The site on this ParE-like toxin domain-containing protein poses a mixed chemical problem. Its helices and strands present aromatic and aliphatic side chains among many charged ones, so a binder must cover nonpolar surface without stranding charges away from water. The binder here is an antibody Fv. All structures and outcomes are computed, and none rests on measurement.

Target sequence: MKIRRSASFFKDYKNLPAQIQIRADKQLLSLVENPKHPSLRIKKLRGTDIFEIRVTQGYRLTFKIEKEFLILRRIGTHDLLKQEGRR

Starting Fv: VH: EVQLVESGAEVKKPGSSVKVSCKASGDTRSYYTLSWVRQAPGQGLEWMGGIYSNNGFINYAQKFQGRVTITADESTSTAYMELSSLRSEDTAVYYCARHPLLLLLNPEELKGSEVWGQGTTVTVSS VL: QSALTQPASVSGSLGQSVTISCTGSSSYIGDDNIVSWYQQHPGKAPNLMIYDSTRASGVSNRFSGSKSGNTASLTISGLQAEDEADYYCSSESETTPPVFGGGTKLTVL

Predicted starting complex, target first:
Amino acid sequence: MKIRRSASFFKDYKNLPAQIQIRADKQLLSLVENPKHPSLRIKKLRGTDIFEIRVTQGYRLTFKIEKEFLILRRIGTHDLLKQEGRR
Amino acid sequence: EVQLVESGAEVKKPGSSVKVSCKASGDTRSYYTLSWVRQAPGQGLEWMGGIYSNNGFINYAQKFQGRVTITADESTSTAYMELSSLRSEDTAVYYCARHPLLLLLNPEELKGSEVWGQGTTVTVSS
Amino acid sequence: QSALTQPASVSGSLGQSVTISCTGSSSYIGDDNIVSWYQQHPGKAPNLMIYDSTRASGVSNRFSGSKSGNTASLTISGLQAEDEADYYCSSESETTPPVFGGGTKLTVL
């Protein structure tokens, strides 16, 4: 599975606190190598092809899968990601 | 690959300060964390503090708060650690270590490589 | 006094497996902590072996890391003479800055 990032994800990530960036990197490594790792708390957003994982208690990351690519969409606080369920 | 080269060994008197440098060469992109870790003779590793290149945030271990100052000069790709009010217990090897932020440097590669300097021996004696 | 506790030493015979433990409170070893493992040979800088559960670049698959409850473990299989070194766990999270365990000396018999 190859990783791609959207422009929105890049901007989101660049503006995160550094400790959250480190945790996000670790969670993505886990997602690729062990998607059943319990800390991921992976779920599919209802009515969409978008998945969400936990980065920390307050931070989430969303992605979708297209063919062989895992496409990173957004990363941020739970409130900032409310719109991902709408498409 | 990034390489980290630290400044040379130093002999200091109690009460003085030391400033150790850590110069990066190779891929010197601005997205990384850089830590300072020391090791007294025959002892374990001790994290002193670090700097996050993305936003300049600095975090110090509580034990060193008030005595350690971490700075970085992006124009020369060099980080510095200054430890003041030196005591004999500060005799140690001082390492810098750099961990890349993978998503900003190479988003298709998730495995990072942490790089360590060779260490700077600081001896505090009268 | 370390927030992370490791045995002072472990030993194993050539070709066998050993496991080095690292224990701490839920603040130091829990779901949100990144636990890493370092190898250090005498006179050398430490070398990252395991980042959470992922092997660092170039590290043999004989090394594996795991975490369960408040314990992280480094397992080394197929012990070789060059595996004789000091091993350190470390932990960090959003709320806890990095700390190292006290270290474990591995002797290969």

Numbering runs sequentially along each chain rather than by an antibody scheme. Each step mutates the incumbent, the best design so far, and is compared with it.

## Step 1: Heavy-chain Y52F/P107T

The Y52F/P107T variant, modelled with the target, appears to bind more strongly and becomes the incumbent. In CDR-H2, F52 keeps the tyrosine's packing against target A18 and I22, suggesting that the hydroxyl is dispensable. In CDR-H3, P107 only grazes the target, whereas T107 makes a backbone hydrogen bond to target R5, as heavy-chain L102 now does too. Removing proline may let the loop settle, but neither mutation is tested alone.

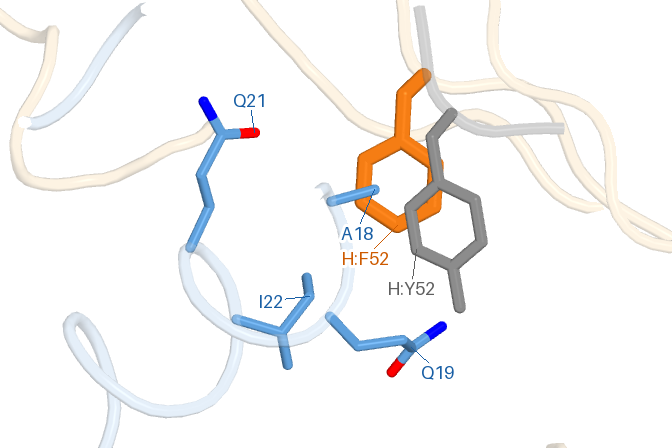
Heavy-chain Y52F beside target A18, Q19, Q21 and I22, with the old side chain gray, the new one orange and target residues blue. Here and below, any dashes link polar atoms that lie close in one sampled model; only those that persist from model to model count as bonds in the text.

## Step 2: Heavy-chain L104W

L104W modifies CDR-H3, and predicted affinity falls. Leucine lies against target F10, Y13 and K14; tryptophan keeps only F10, although its backbone bonds to target R5. Heavy-chain L102 and L103 also lose some packing, so the large ring probably disturbs its neighbours.

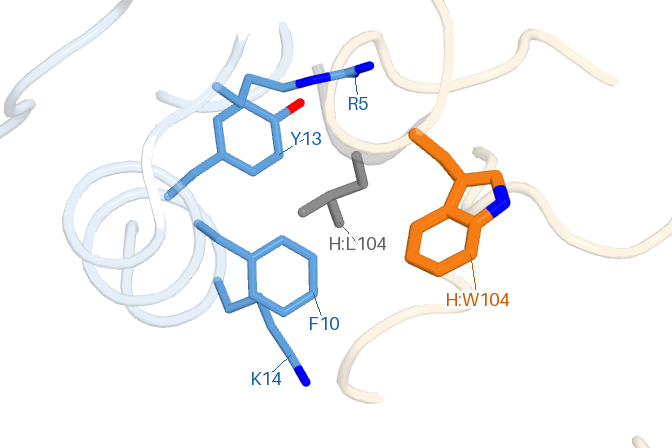
Heavy-chain L104W with target R5, F10, Y13 and K14.

## Step 3: Heavy-chain E108V

The mutation is E108V, in CDR-H3, and the computed outcome is a steep decline in binding. Glutamate forms a salt bridge with target R4, pairs backbone to backbone with target I3, and rests against target K2 and F69. The valine variant yields no reliable pose, so its contacts are unknown, but a short, uncharged side chain cannot replace that salt bridge.

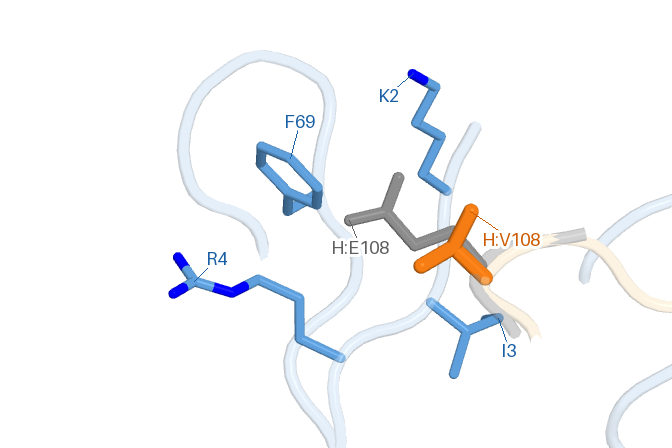
Heavy-chain E108V with target K2, I3, R4 and F69.

## Step 4: Heavy-chain G112I

Carrying G112I in CDR-H3, the Fv is predicted to bind far more strongly, and the mutation is kept. Both residues only brush target L29 in this comparison, so contacts do not explain the gain. Replacing flexible glycine may restrain the loop.

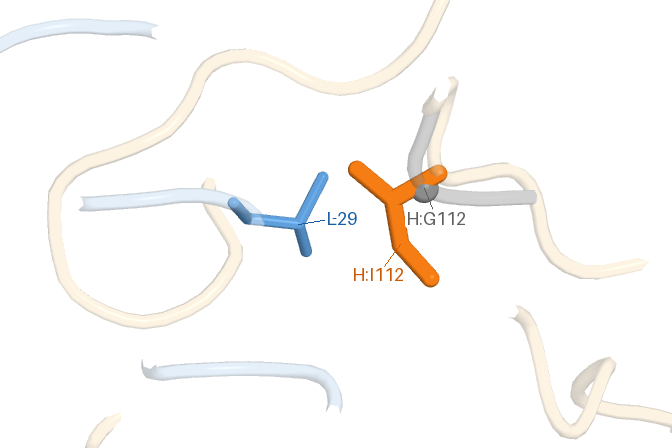
Heavy-chain G112I with target L29.

## Step 5: Heavy-chain H99R

In the modelled complex, H99R appears to strengthen binding, and it joins the incumbent. This CDR-H3 histidine has no persistent target contact, while arginine just reaches target I22. Heavy-chain L101 gains packing against target Q21, so the benefit may be indirect.

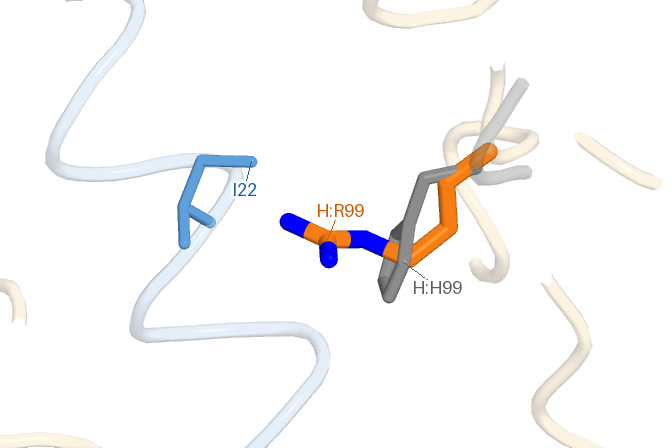
Heavy-chain H99R with target I22.

## Step 6: Heavy-chain L103F/light-chain T54N

With heavy-chain L103F/light-chain T54N, predicted affinity falls sharply. In CDR-H3, L103 sits among target F9, Y13, A24, D25 and L28, its backbone bonded to target R5 and D25. Phenylalanine extends to target I3 and L72 but loses the D25 bond. In CDR-L2, N54 trades a hydrogen bond to target E33 for packing against target L29 and E33. Either lost bond could outweigh the added contact.

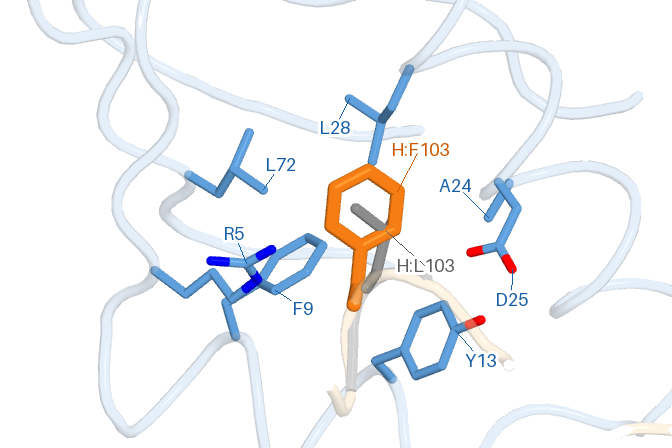
Heavy-chain L103F with target R5, F9, Y13, A24, D25, L28 and L72.

## Step 7: Heavy-chain N55S/L103I

The mutations are N55S/L103I, and predicted binding is essentially unchanged, so the incumbent stays. CDR-H2 position 55 remains marginal to the interface. I103 loses the backbone bond to target D25 but keeps the one to R5 and still meets target F9, Y13 and L28. An aliphatic residue of leucine's size seems acceptable, and the D25 bond not essential.

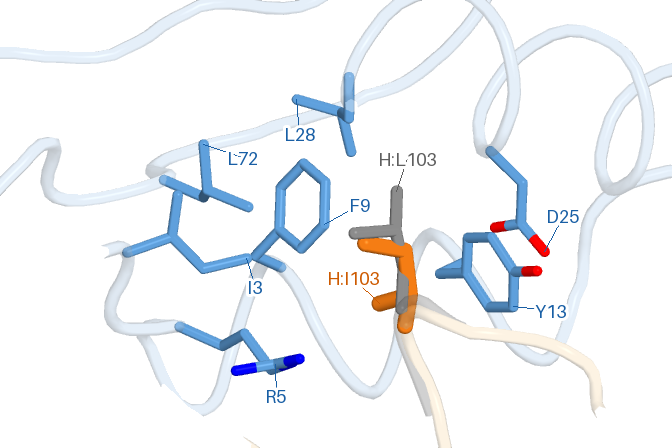
Heavy-chain L103I with target R5, F9, Y13, D25 and L28.

## Step 8: Heavy-chain F57Y

Carrying F57Y in CDR-H2, the Fv is expected to bind much like the incumbent. The ring keeps its contact with target A18 and gives up Q19, and the added hydroxyl finds no bonding partner on the target.

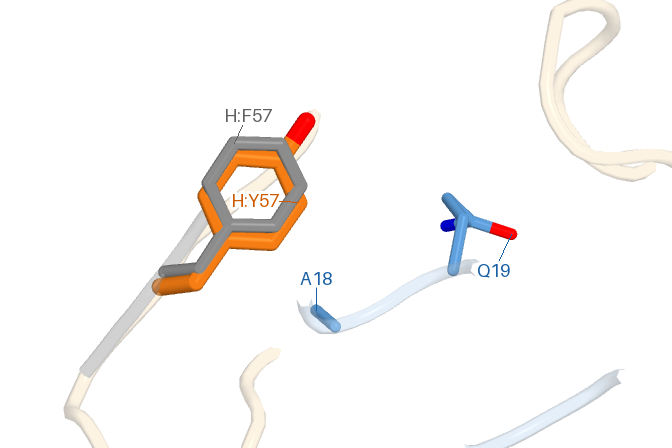
Heavy-chain F57Y with target A18 and Q19.

## Step 9: Heavy-chain L103I/L104A

The L103I/L104A variant is modelled as a weaker binder. I103 still lies against target F9 and Y13 but lacks leucine's backbone bonds, and A104 loses contact with target Y13 and K14. Since L103I is tolerated in step 7, the shortened side chain at 104 is the likelier cause, though it is not isolated.

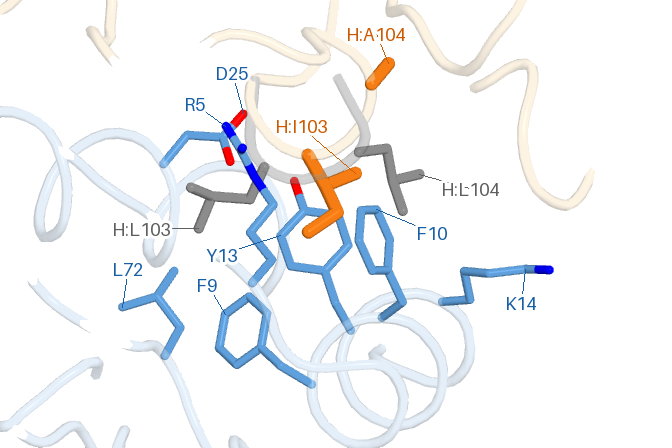
Heavy-chain L103I/L104A with target R5, F9, F10, Y13, K14 and D25.

## Step 10: Heavy-chain L102R

L102R alters CDR-H3, and computed affinity drops steeply. Arginine stays against target D25 but forms no salt bridge, and leucine's packing with target L29 and backbone bonds to target R5 and D25 disappear. A nearby acid apparently does not compensate for placing a charge against nonpolar surface.

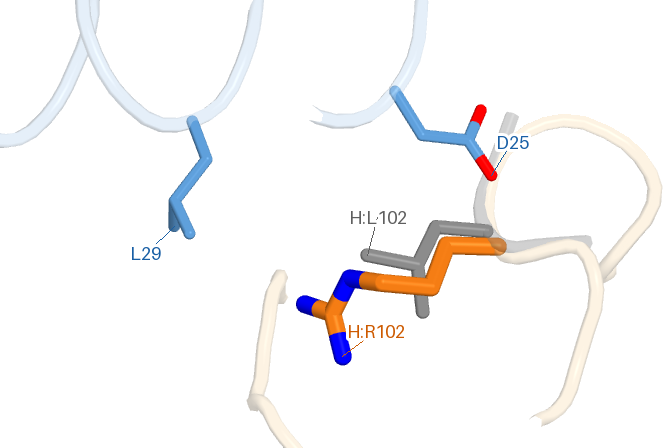
Heavy-chain L102R with target D25 and L29.

## Step 11: Heavy-chain T107S/light-chain S53T

Heavy-chain T107S/light-chain S53T is introduced, with no appreciable change in predicted binding. S107 preserves the backbone bond to target R5, which seems not to need threonine's methyl group. In CDR-L2, position 53 only skims target E33 with either residue.

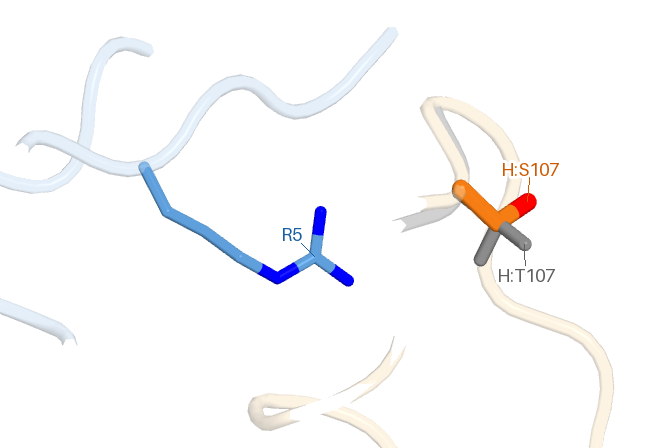
Heavy-chain T107S with target R5.

## Step 12: Light-chain E94S

With E94S in CDR-L3, the Fv is predicted to bind about as well as the incumbent. Contact shifts from target I20 to Q19. The glutamate has no salt bridge to the target, which may be why its charge is expendable.

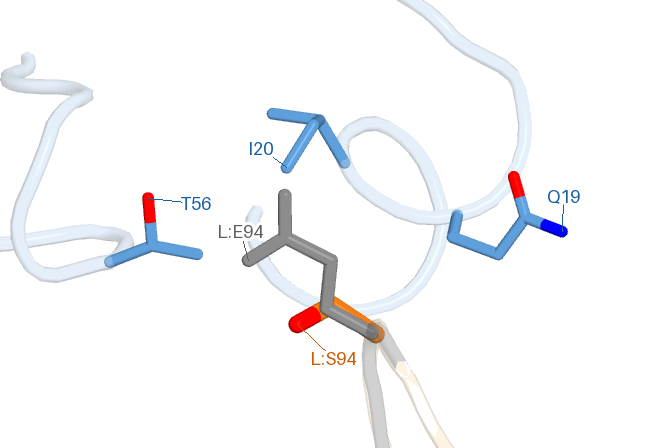
Light-chain E94S with target Q19, I20 and T56.

## Step 13: Heavy-chain N55L/light-chain I34S

Modelled with the target, the heavy-chain N55L/light-chain I34S variant appears to bind more weakly. L55 gains packing against target P17 and A18. In CDR-L1, S34 exchanges isoleucine's contact with target K26 for a hydrogen bond to target R23. Uncovering the lysine's aliphatic stem may be the cost, but the two effects cannot be separated.

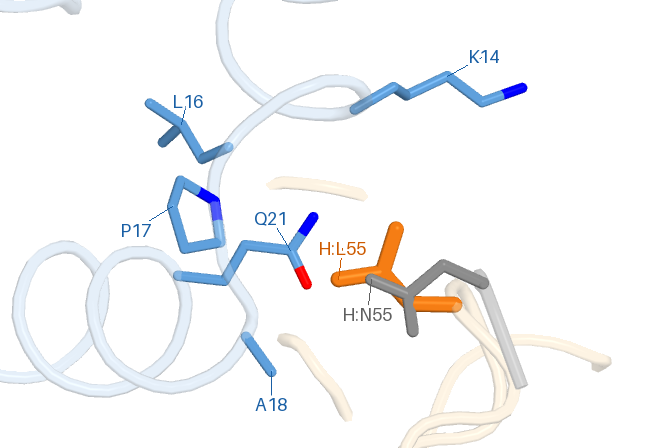
Heavy-chain N55L with target K14, L16, P17, A18 and Q21.

## Step 14: Heavy-chain L103R

L103R modifies the Fv, and predicted affinity falls by a wide margin. Arginine holds none of leucine's contacts, heavy-chain L102 loses its bond to target R5, and heavy-chain L104 leaves target Y13. The hydrophobic patch around target F9, Y13 and L28 probably cannot accommodate a charge.

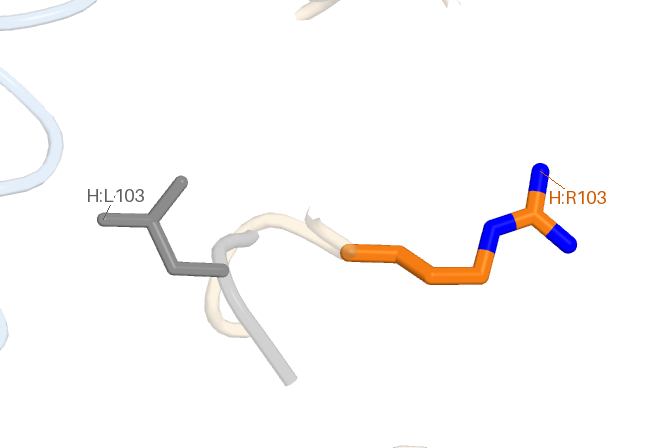
Heavy-chain L103R, with the previous binder superimposed on the new pose.

## Step 15: Heavy-chain F57W

The mutation is F57W, and computed binding stays about level. Tryptophan covers target A18 and Q19 just as phenylalanine does. Together with step 8, this suggests that any of these aromatic rings serves.

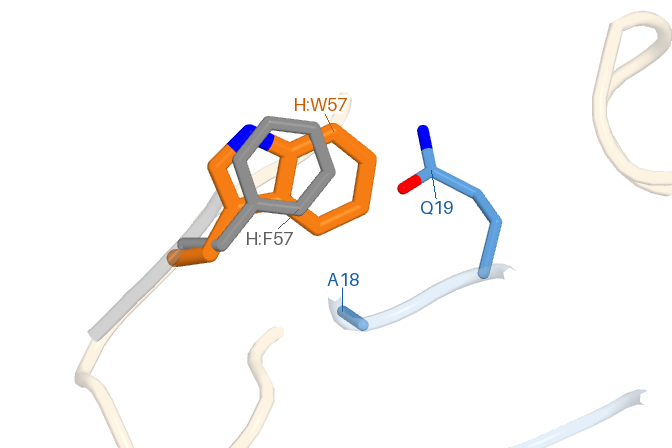
Heavy-chain F57W with target A18 and Q19.

## Step 16: Light-chain N33Y

Carrying N33Y in CDR-L1, the Fv is expected to bind much as before. Both residues make only glancing contact with target R23. Light-chain D32 loses its backbone bond to that arginine without evident cost.

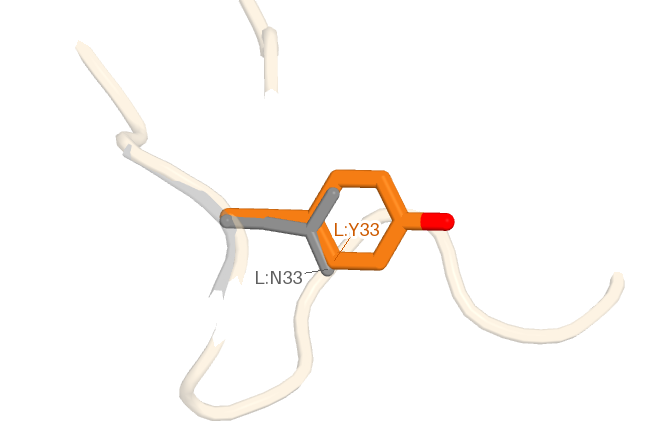
Close-up of light-chain N33Y.

## Step 17: Light-chain D52E

The D52E variant is modelled as a weaker binder. In CDR-L2, glutamate still touches target K26 but loses aspartate's salt bridge to it, and heavy-chain L110 and I112 lose packing against target L29. The extra methylene probably misplaces the carboxylate.

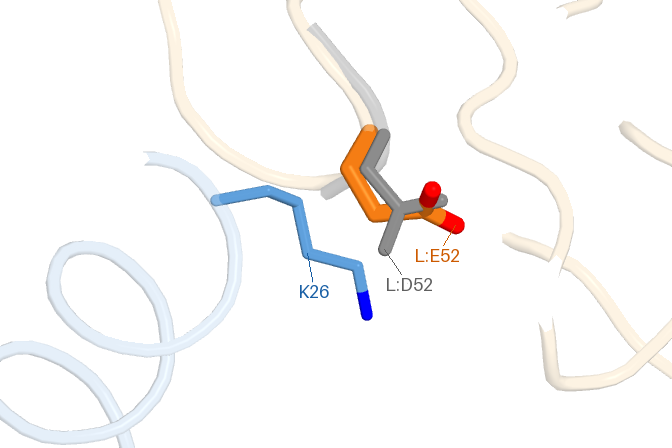
Light-chain D52E with target K26.

## The resulting design

The best design is the incumbent from step 5. It carries heavy-chain Y52F/H99R/P107T/G112I and is predicted to bind far more strongly than the starting Fv.

Final Fv: VH: EVQLVESGAEVKKPGSSVKVSCKASGDTRSYYTLSWVRQAPGQGLEWMGGIFSNNGFINYAQKFQGRVTITADESTSTAYMELSSLRSEDTAVYYCARRPLLLLLNTEELKISEVWGQGTTVTVSS VL: QSALTQPASVSGSLGQSVTISCTGSSSYIGDDNIVSWYQQHPGKAPNLMIYDSTRASGVSNRFSGSKSGNTASLTISGLQAEDEADYYCSSESETTPPVFGGGTKLTVL

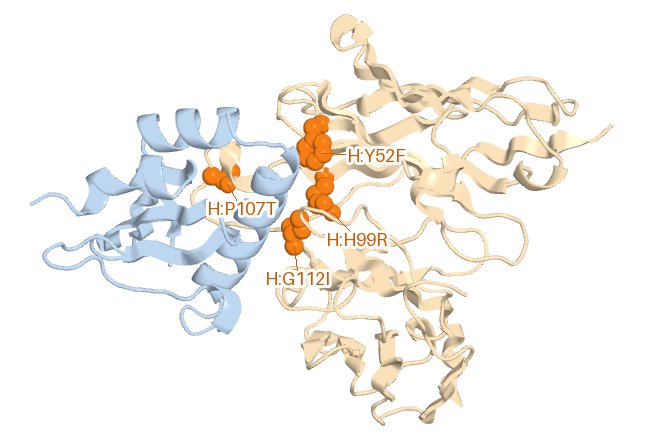
The final complex, with the target pale blue, the binder pale orange and side chains that differ from the start as orange spheres.

## What the target wants

The predictions favor an interface centred on heavy-chain CDR-H3, with medium-sized aliphatic side chains at positions 102 to 104 covering target F9, Y13, L28 and L29, and the loop backbone bonding to target R5 and D25. They also favor heavy-chain I112 and R99, for reasons the contacts leave unclear, and heavy-chain F52 and T107 as a pair.

Around this core, the models prefer well-placed acids: heavy-chain E108 at target R4 and light-chain D52 at target K26. Light-chain D32 pairs with target R23 and R54 but is untested. Heavy-chain position 57 accepts different aromatic rings, and light-chain positions 33 and 94 tolerate the mutations tried. The predictions argue against arginine at heavy-chain 102 or 103, tryptophan and probably alanine at heavy-chain 104, valine in place of heavy-chain E108, and a longer acid at light-chain 52.